Designing a minibinder against bacterial gluconokinase

The target is bacterial gluconokinase, an enzyme that phosphorylates gluconate. The site is a largely helical stretch of its surface, flanked by loops, and the binder is an 83-residue helical miniprotein. Nothing here is measured in a lab: structures and outcomes alike are computational predictions.

Target sequence: MILILMGVSGTGKTTLGNMLSAETGWPFLDGDDFHPAANKAKMAAGHPLNDEDRAPWLAILHGKIAEYAGKNENMIMACSALKSSYRAILRGDLPATTVQFALLQADPDAIADHLKKRQHEFMNPNLLTSQLATLEQPGENEAWIISVAGTPEESIEQLNAKLKAAGAVS

Starting binder: QSAKELIEEFVEEVREKDLDFMELMMQIALFFLKMYSKFPSYSSENGKYYRKLREAFVKWHEKHIDNITKETILEFFEEFLES

Backbone model:
Amino acid sequence: MILILMGVSGTGKTTLGNMLSAETGWPFLDGDDFHPAANKAKMAAGHPLNDEDRAPWLAILHGKIAEYAGKNENMIMACSALKSSYRAILRGDLPATTVQFALLQADPDAIADHLKKRQHEFMNPNLLTSQLATLEQPGENEAWIISVAGTPEESIEQLNAKLKAAGAVS
Amino acid sequence: QSAKELIEEFVEEVREKDLDFMELMMQIALFFLKMYSKFPSYSSENGKYYRKLREAFVKWHEKHIDNITKETILEFFEEFLES
């Protein structure tokens, strides 16, 4: 199984990805590490990426997903995967049972408090605002919905329950 | 409450407040989060309206990244409501 942790910045994709990797023994890949240099420079300048910027990046990530799937190996990937078209690129022609999305969904009040704190820490809000405006709800059976309103351990319990129900872990 | 009514309320709230850039962008982020939470389906009239809004905003935001003010934000939303 290739598990993709999706959602906007600040929902804990990297934290939960590392925790789940430690428990399962599955490798963890942070999708942001695979951006072309031009994308990294654009984001460092506080400018959101568009679909044309994302296309080569998503192709690289699909190549990684296909590599692990071809070896019949498990992997956890952090990727915002905000649009249905992006999720379709990541999945490609792979079976729906091979690539599983999990949306890290924050409570609106928790995100509001987080954004207020980040504002005082000189955060550039253009990137987060663009992500929230870009986000498309996954289809009914496209993604697991994981609450991040509680502790990271509570989110991991939800993920473990989903993995067990899918037969991916014992 | 309809997607159009929520946009109208948001526009009025922004108009009445003295917001710096960070506060303005925070309000926009919270607005999109609220809309996402209220209209999860694209099959409803409200969901279709919200989808049009976010697609228009993403394009506008990229084009105007160096000219985001209270006035340009209000102009965007008011033009969207009239379209």
């Amino acid at each position: 199984m290739i598990l993709i942790l999706m959602g906007v910045s600040g929902t804990g994709k990297t934290t939960l990805g590392n925790m789940l990797s430690a428990e399962t023994g599955w490798p963890f890949l942070d999708g942001d590490d695979f951006h072309p240099a031009a994308n990294k420079a654009k984001m460092a300048a506080g400018h959101p990426l568009n679909d044309e910027d994302r296309a080569p990046w998503l192709a690289i990530l699909h190549g990684k997903i296909a590599e692990y799937a071809g070896k019949n190996e498990n992997m956890i990937m952090a990727c915002s995967a905000l649009k249905s078209s992006y999720r379709a690129i990541l999945r490609g022609d792979l079976p729906a049972t091979t690539v599983q999305f999990a949306l890290l969904q924050a409570d609106p009040d928790a995100i509001a408090d987080h954004l207020k704190k980040r504002q005082h820490e000189f955060m550039n809000p253009n990137l987060l605002t663009s992500q929230l405006a870009t986000l498309e709800q996954p289809g009914e059976n496209e993604a697991w919905i994981i609450s991040v309103a509680g502790t990271p351990e509570e989110s991991i319990e939800q993920l473990n329950a989903k993995l067990k129900a899918a037969g991916a872990v014992s | 409450q309809s997607a159009k009514e929520l946009i109208e309320e948001f526009v009025e709230e922004v108009r009445e407040k003295d917001l710096d850039f960070m506060e303005l962008m925070m309000q926009i982020a919270l607005f999109f989060l609220k809309m996402y939470s209220k209209f999860p389906s694209y099959s409803s009239e409200n969901g279709k309206y919200y989808r049009k809004l976010r697609e228009a905003f993403v394009k506008w935001h990229e084009k105007h990244i160096d000219n985001i003010t209270k006035e340009t934000i209000l102009e965007f939303f008011e033009e969207f409501l009239e379209s």

At the outset, the binder's second helix lies across target P108, I111, L115, P125, T129 and L132, a mostly nonpolar surface. Its third helix reaches polar target residues, including N50, N126 and E136. Each candidate below makes one or more swaps in the running best, initially the starting binder, and is compared with it.

1. The swaps are E to L at position 23 and P to K at position 40. The glutamate grazes target Q119, and the loop proline rests against target Q137. The predicted effect is negative, so both swaps are dropped. The leucine sits more firmly against Q119 and the lysine hydrogen-bonds to target Q105, but binder E62 loses its salt bridge to target K42. That loss may outweigh the additions.

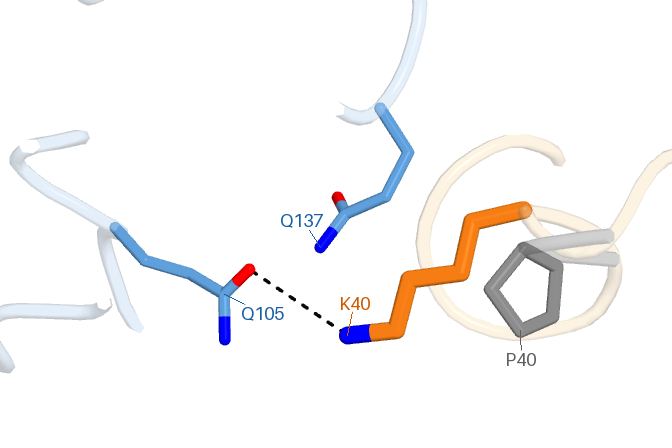
P to K at position 40, with the old side chain in gray, the new one in orange, and target Q105 and Q137 in blue. Dashes in these pictures mark polar contacts in a single prediction; the text goes by what most predictions agree on, which may be fewer bonds.

2. This candidate combines I to V at position 28, against target T129, with P to G at position 40, against target Q137. It is expected to be a stronger binder and becomes the running best. Valine keeps the T129 contact, while glycine only brushes Q137. Binder S41 gains a backbone hydrogen bond with Q137 as binder Y36 loses its own bond there. A more flexible loop may settle better, though neither swap is tested alone.

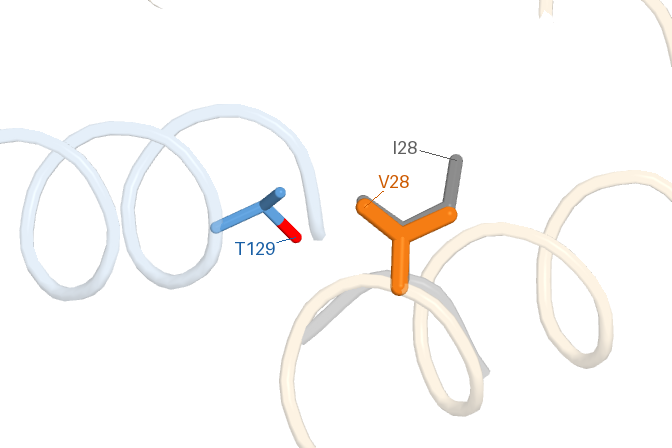
I to V at position 28, beside target T129.

3. The swaps are L to T at position 33, H to L at position 61 and I to Q at position 65. The old leucine contacts target P108, I111 and L132, the histidine hydrogen-bonds to target N126, and the isoleucine meets target H47, P48 and N126. The result is a large predicted loss, and nothing is kept. The binder can no longer be placed reliably, so its new contacts are unknown. Making nonpolar contact residues polar while removing a hydrogen-bonding group is a plausible cause.

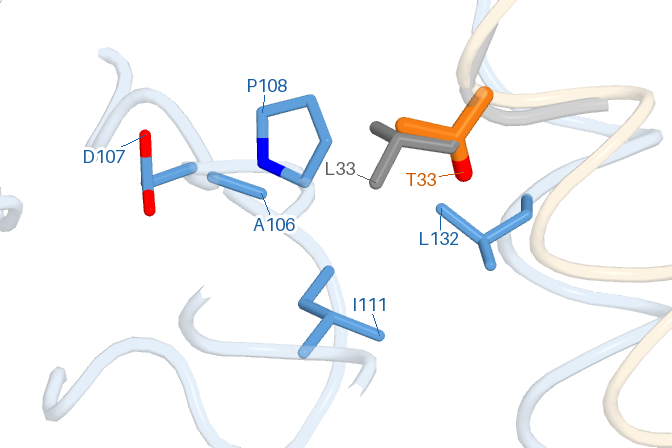
L to T at position 33, overlaid on the earlier design's pose, near target P108, I111 and L132.

4. Next come L to I at position 33, against target P108, I111 and L132, and G to W at position 40, just within reach of target Q137. The pair is predicted to diminish binding sharply and is discarded. Isoleucine keeps the same partners and tryptophan leans on Q137, but binder A29 and F32 lose contact with target T129 and L132 respectively, and binder S41 loses its hydrogen bond. Either branching close to the helix backbone or bulk in the loop could unseat the second helix.

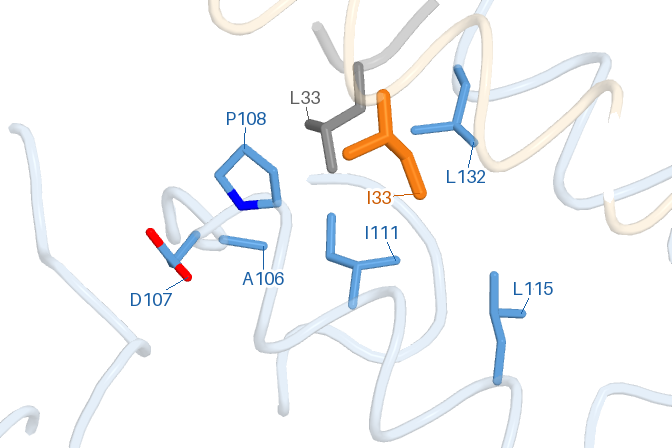
L to I at position 33, with target residues including P108, I111 and L132.

5. This candidate carries M to L at position 26, S to N at position 41 and L to I at position 74. The methionine touches target L115, the serine has its backbone bond with target Q137, and position 74, in the fourth helix, has no lasting target contact. The predicted effect is positive, and all three swaps enter the running best. Binder L26 still meets L115, N41 only skims Q137, and I74 stays off the interface. Leucine, less flexible than methionine, may suit its nonpolar partner, but the contacts show no clear cause.

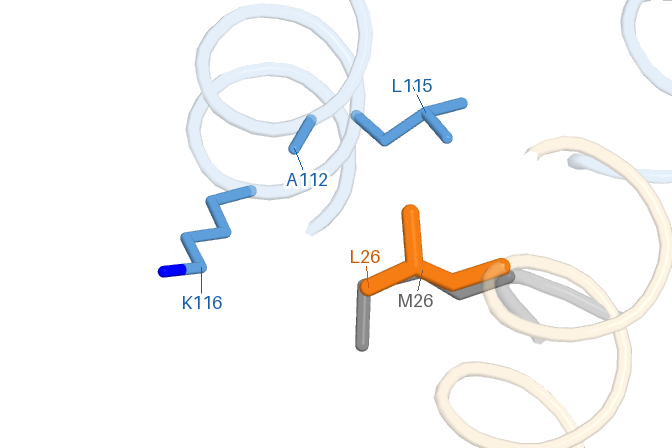
M to L at position 26, near target A112, L115 and K116.

6. The swaps are M to H at position 22, which touches target Q119 and P125, and L to Y at position 30, which touches target P108 and A112. Predicted binding is about the same, so the running best stands. Histidine retains only P125, while tyrosine keeps P108 and trades A112 for target I111. Both rings may be tolerated, or their effects may cancel.

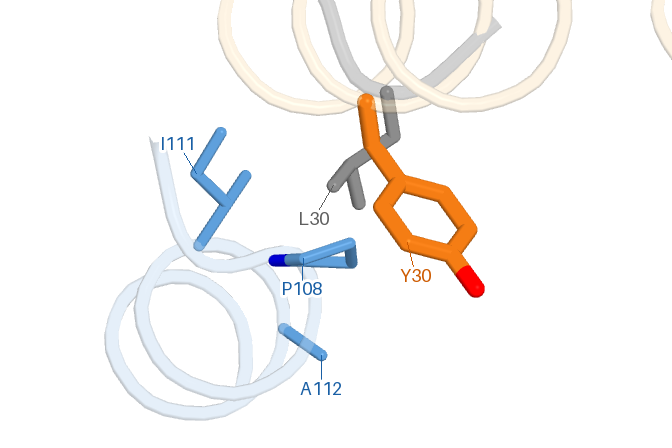
L to Y at position 30, near target P108, I111 and A112.

7. The lone swap is Q to F at position 27, a second-helix residue with no consistent target partner. The predicted effect is neutral, and the glutamine stays. Phenylalanine finds no partner either, although binder E23 now touches target L115. Added nonpolar surface presumably offers little unless it reaches the target.

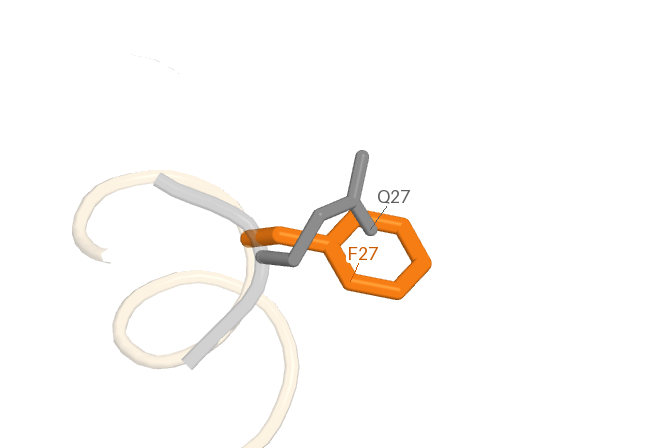
Q to F at position 27, with no target residue near enough to draw.

8. Here L to V at position 26, against target L115, joins Y to L at position 42, a loop residue that grazes target L135 and E136. The candidate is expected to be a weaker binder and is set aside. Valine still reaches L115, while the loop leucine has no stable contact. Valine is shorter than leucine and less suited to a helix, which could explain the loss, though the loop swap may contribute.

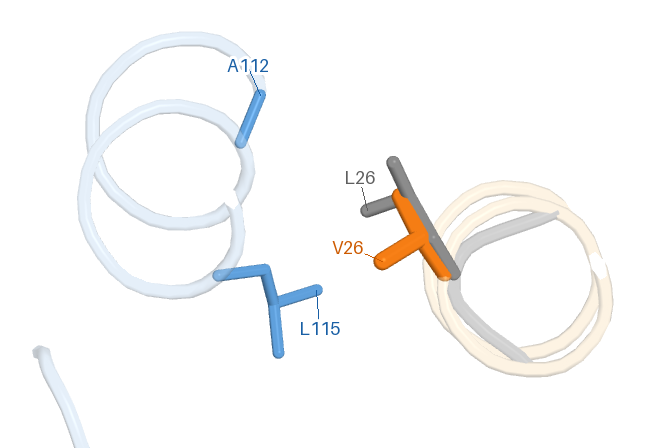
L to V at position 26, near target A112 and L115.

9. The only swap is L to R at position 26, where leucine rests against target L115. A large predicted loss follows, so leucine remains. Arginine makes just glancing contact with target L115 and Q119. Because this swap stands alone, it points to position 26 itself: a long, charged side chain is probably a poor match for this nonpolar patch.

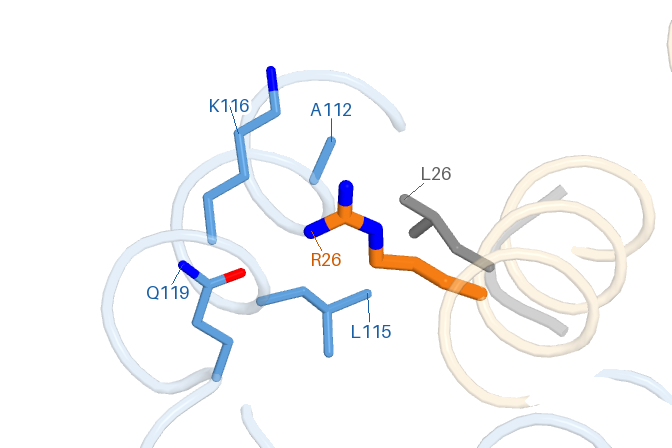
L to R at position 26, near target A112, L115, K116 and Q119.

10. This candidate pairs R to K at position 15 with M to L at position 25. The arginine, in the first helix, is off the interface. The methionine lies against target P125 and T129 and shares a backbone hydrogen bond with T129. The predicted effect is strongly negative, and neither swap survives. Lysine stays off the interface, while leucine contacts target P125 and N126 and loses both links to T129. Losing that anchor is the likelier cause, though it is not isolated.

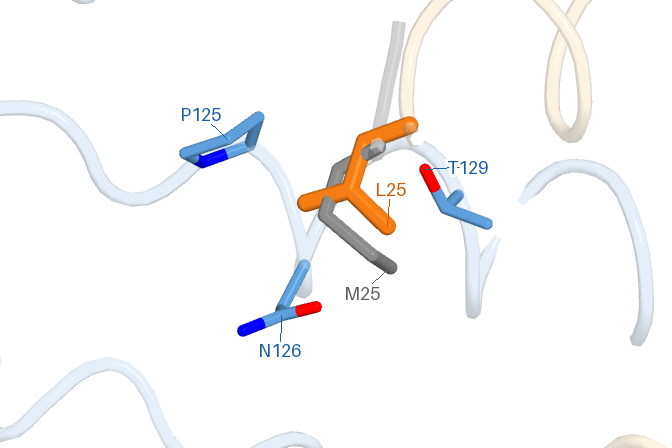
M to L at position 25, near target P125, N126 and T129.

11. The swap is Y to Q at position 42, where tyrosine lightly touches target L135 and E136. Binding is predicted to hold level, and the running best is unchanged. Glutamine has no lasting target contact, while binder N41 settles against target Q137 and binder R54 hydrogen-bonds to the backbone of L135. The ring seems dispensable, which casts more suspicion on the valine in candidate 8.

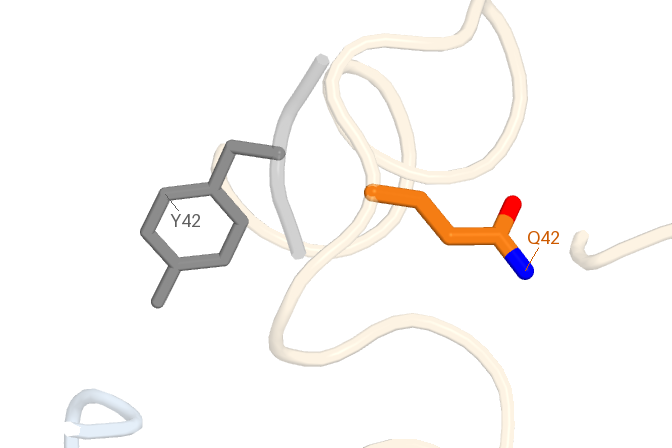
Y to Q at position 42, with the old binder overlaid on the new pose and no target residue near enough to draw.

12. The swap is S to L at position 37, late in the second helix, where serine makes no regular contact with the target. It is predicted to boost binding and joins the running best. Leucine reaches target Q105 and P108, and binder L33 picks up target D107. The larger nonpolar side chain probably extends the helix's contact face by a turn.

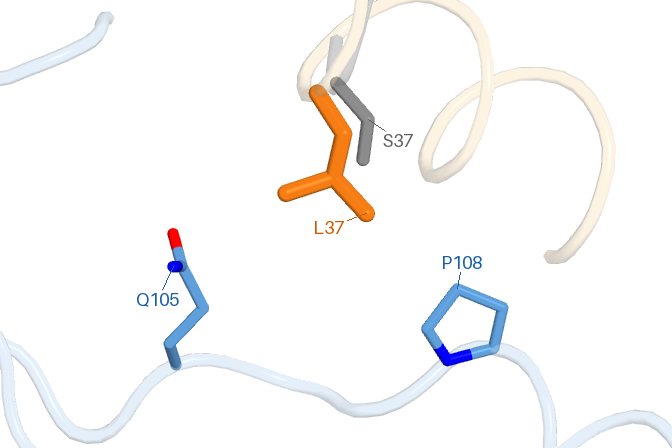
S to L at position 37, near target Q105 and P108.

13. The swaps are F to L at position 21, against target P125, and M to T at position 25, against target P125 and T129. There is no clear predicted gain or loss, so neither is adopted. The leucine falls out of contact, while threonine touches target P125 and N126 and preserves the backbone bond with T129. Binder H61 loses its hydrogen bond to N126 and its contact with target S130. Keeping the T129 bond may be what separates this candidate from candidate 10.

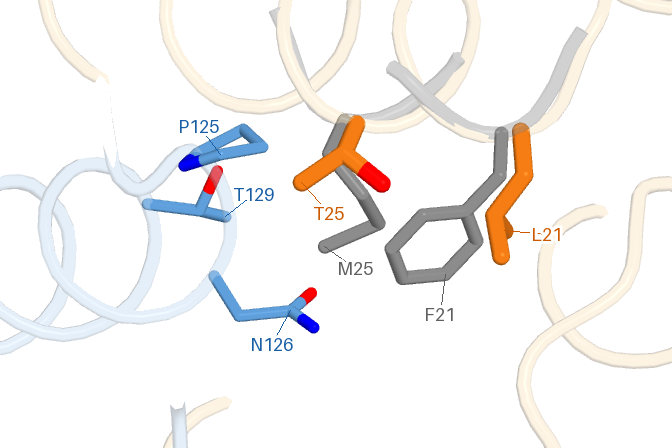
M to T at position 25 and F to L at position 21, near target P125, N126 and T129.

14. The swap is I to Y at position 73, a fourth-helix residue off the interface. The outcome is a predicted loss, and isoleucine is retained. Tyrosine does not engage the target either. Binder H61 loses its links to target N126 and S130, but that carries no evident cost in candidate 13, so the contacts leave this result unexplained. The larger ring might disturb the binder's own fold.

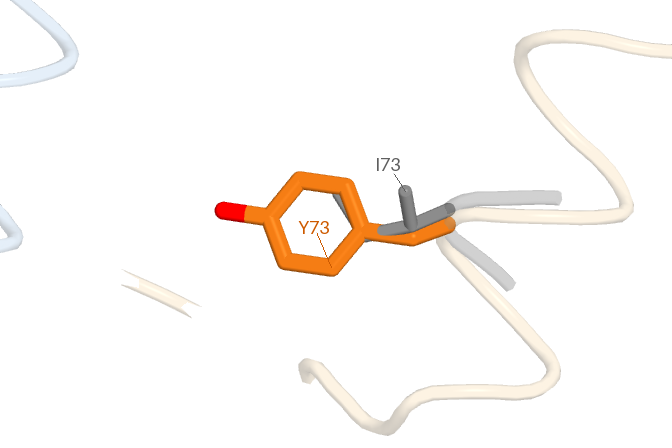
I to Y at position 73, with no target residue near enough to draw.

15. This candidate makes M to T at position 25 alone, replacing the methionine that lies against target P125 and T129. Predicted binding hardly moves, and methionine stays. Threonine keeps the P125 contact and the backbone bond with T129, while binder H61 again loses its links to target N126 and S130. The backbone bond appears to matter more here than side-chain length.

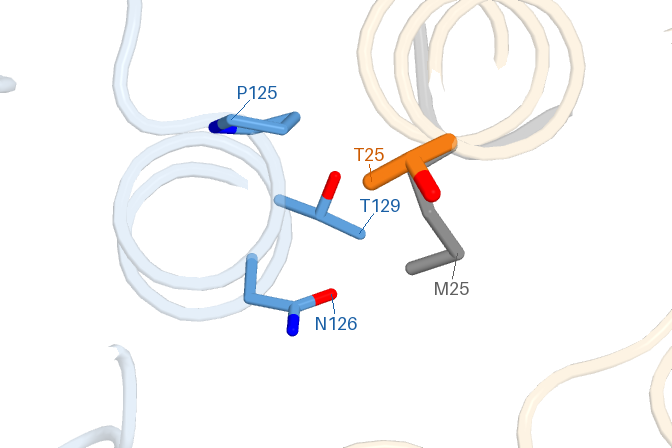
M to T at position 25, near target P125, N126 and T129.

The best design overall is candidate 12, expected to be a much stronger binder than the start. It carries M to L at position 26, I to V at position 28, S to L at position 37, P to G at position 40, S to N at position 41 and L to I at position 74.

Final binder: QSAKELIEEFVEEVREKDLDFMELMLQVALFFLKMYLKFGNYSSENGKYYRKLREAFVKWHEKHIDNITKETIIEFFEEFLES

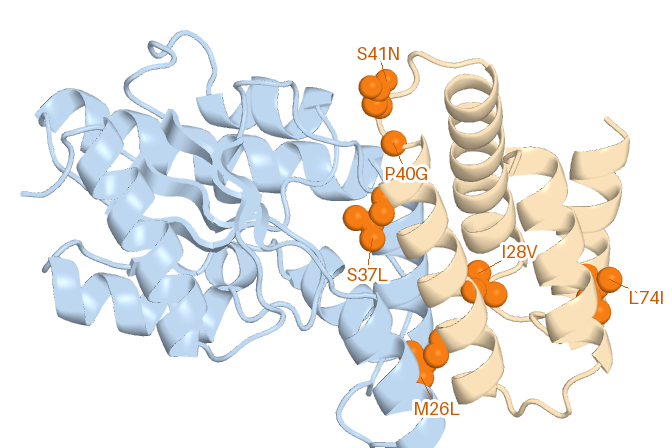
The final complex, with the target in pale blue, the binder in pale orange and side chains that differ from the start as orange spheres.

Against this target, the predictions favor a continuous nonpolar face on the binder's second helix. That means leucine at position 26 against target L115, leucine at 33 against target P108 and L132, and leucine at 37 reaching target Q105 and P108, the only gain traced to a single swap. Position 25 accepts methionine or threonine, both of which preserve the backbone bond with target T129. Alongside this face, binder R54, H61 and E62 supply polar partners for target E136, N126 and N50 respectively, though none is tested alone.

The predictions disfavor arginine at binder position 26 and tyrosine at 73. Combined swaps also suggest, less firmly, keeping glycine rather than lysine or tryptophan at 40, and avoiding leucine at 25, valine at 26, and threonine or isoleucine at 33.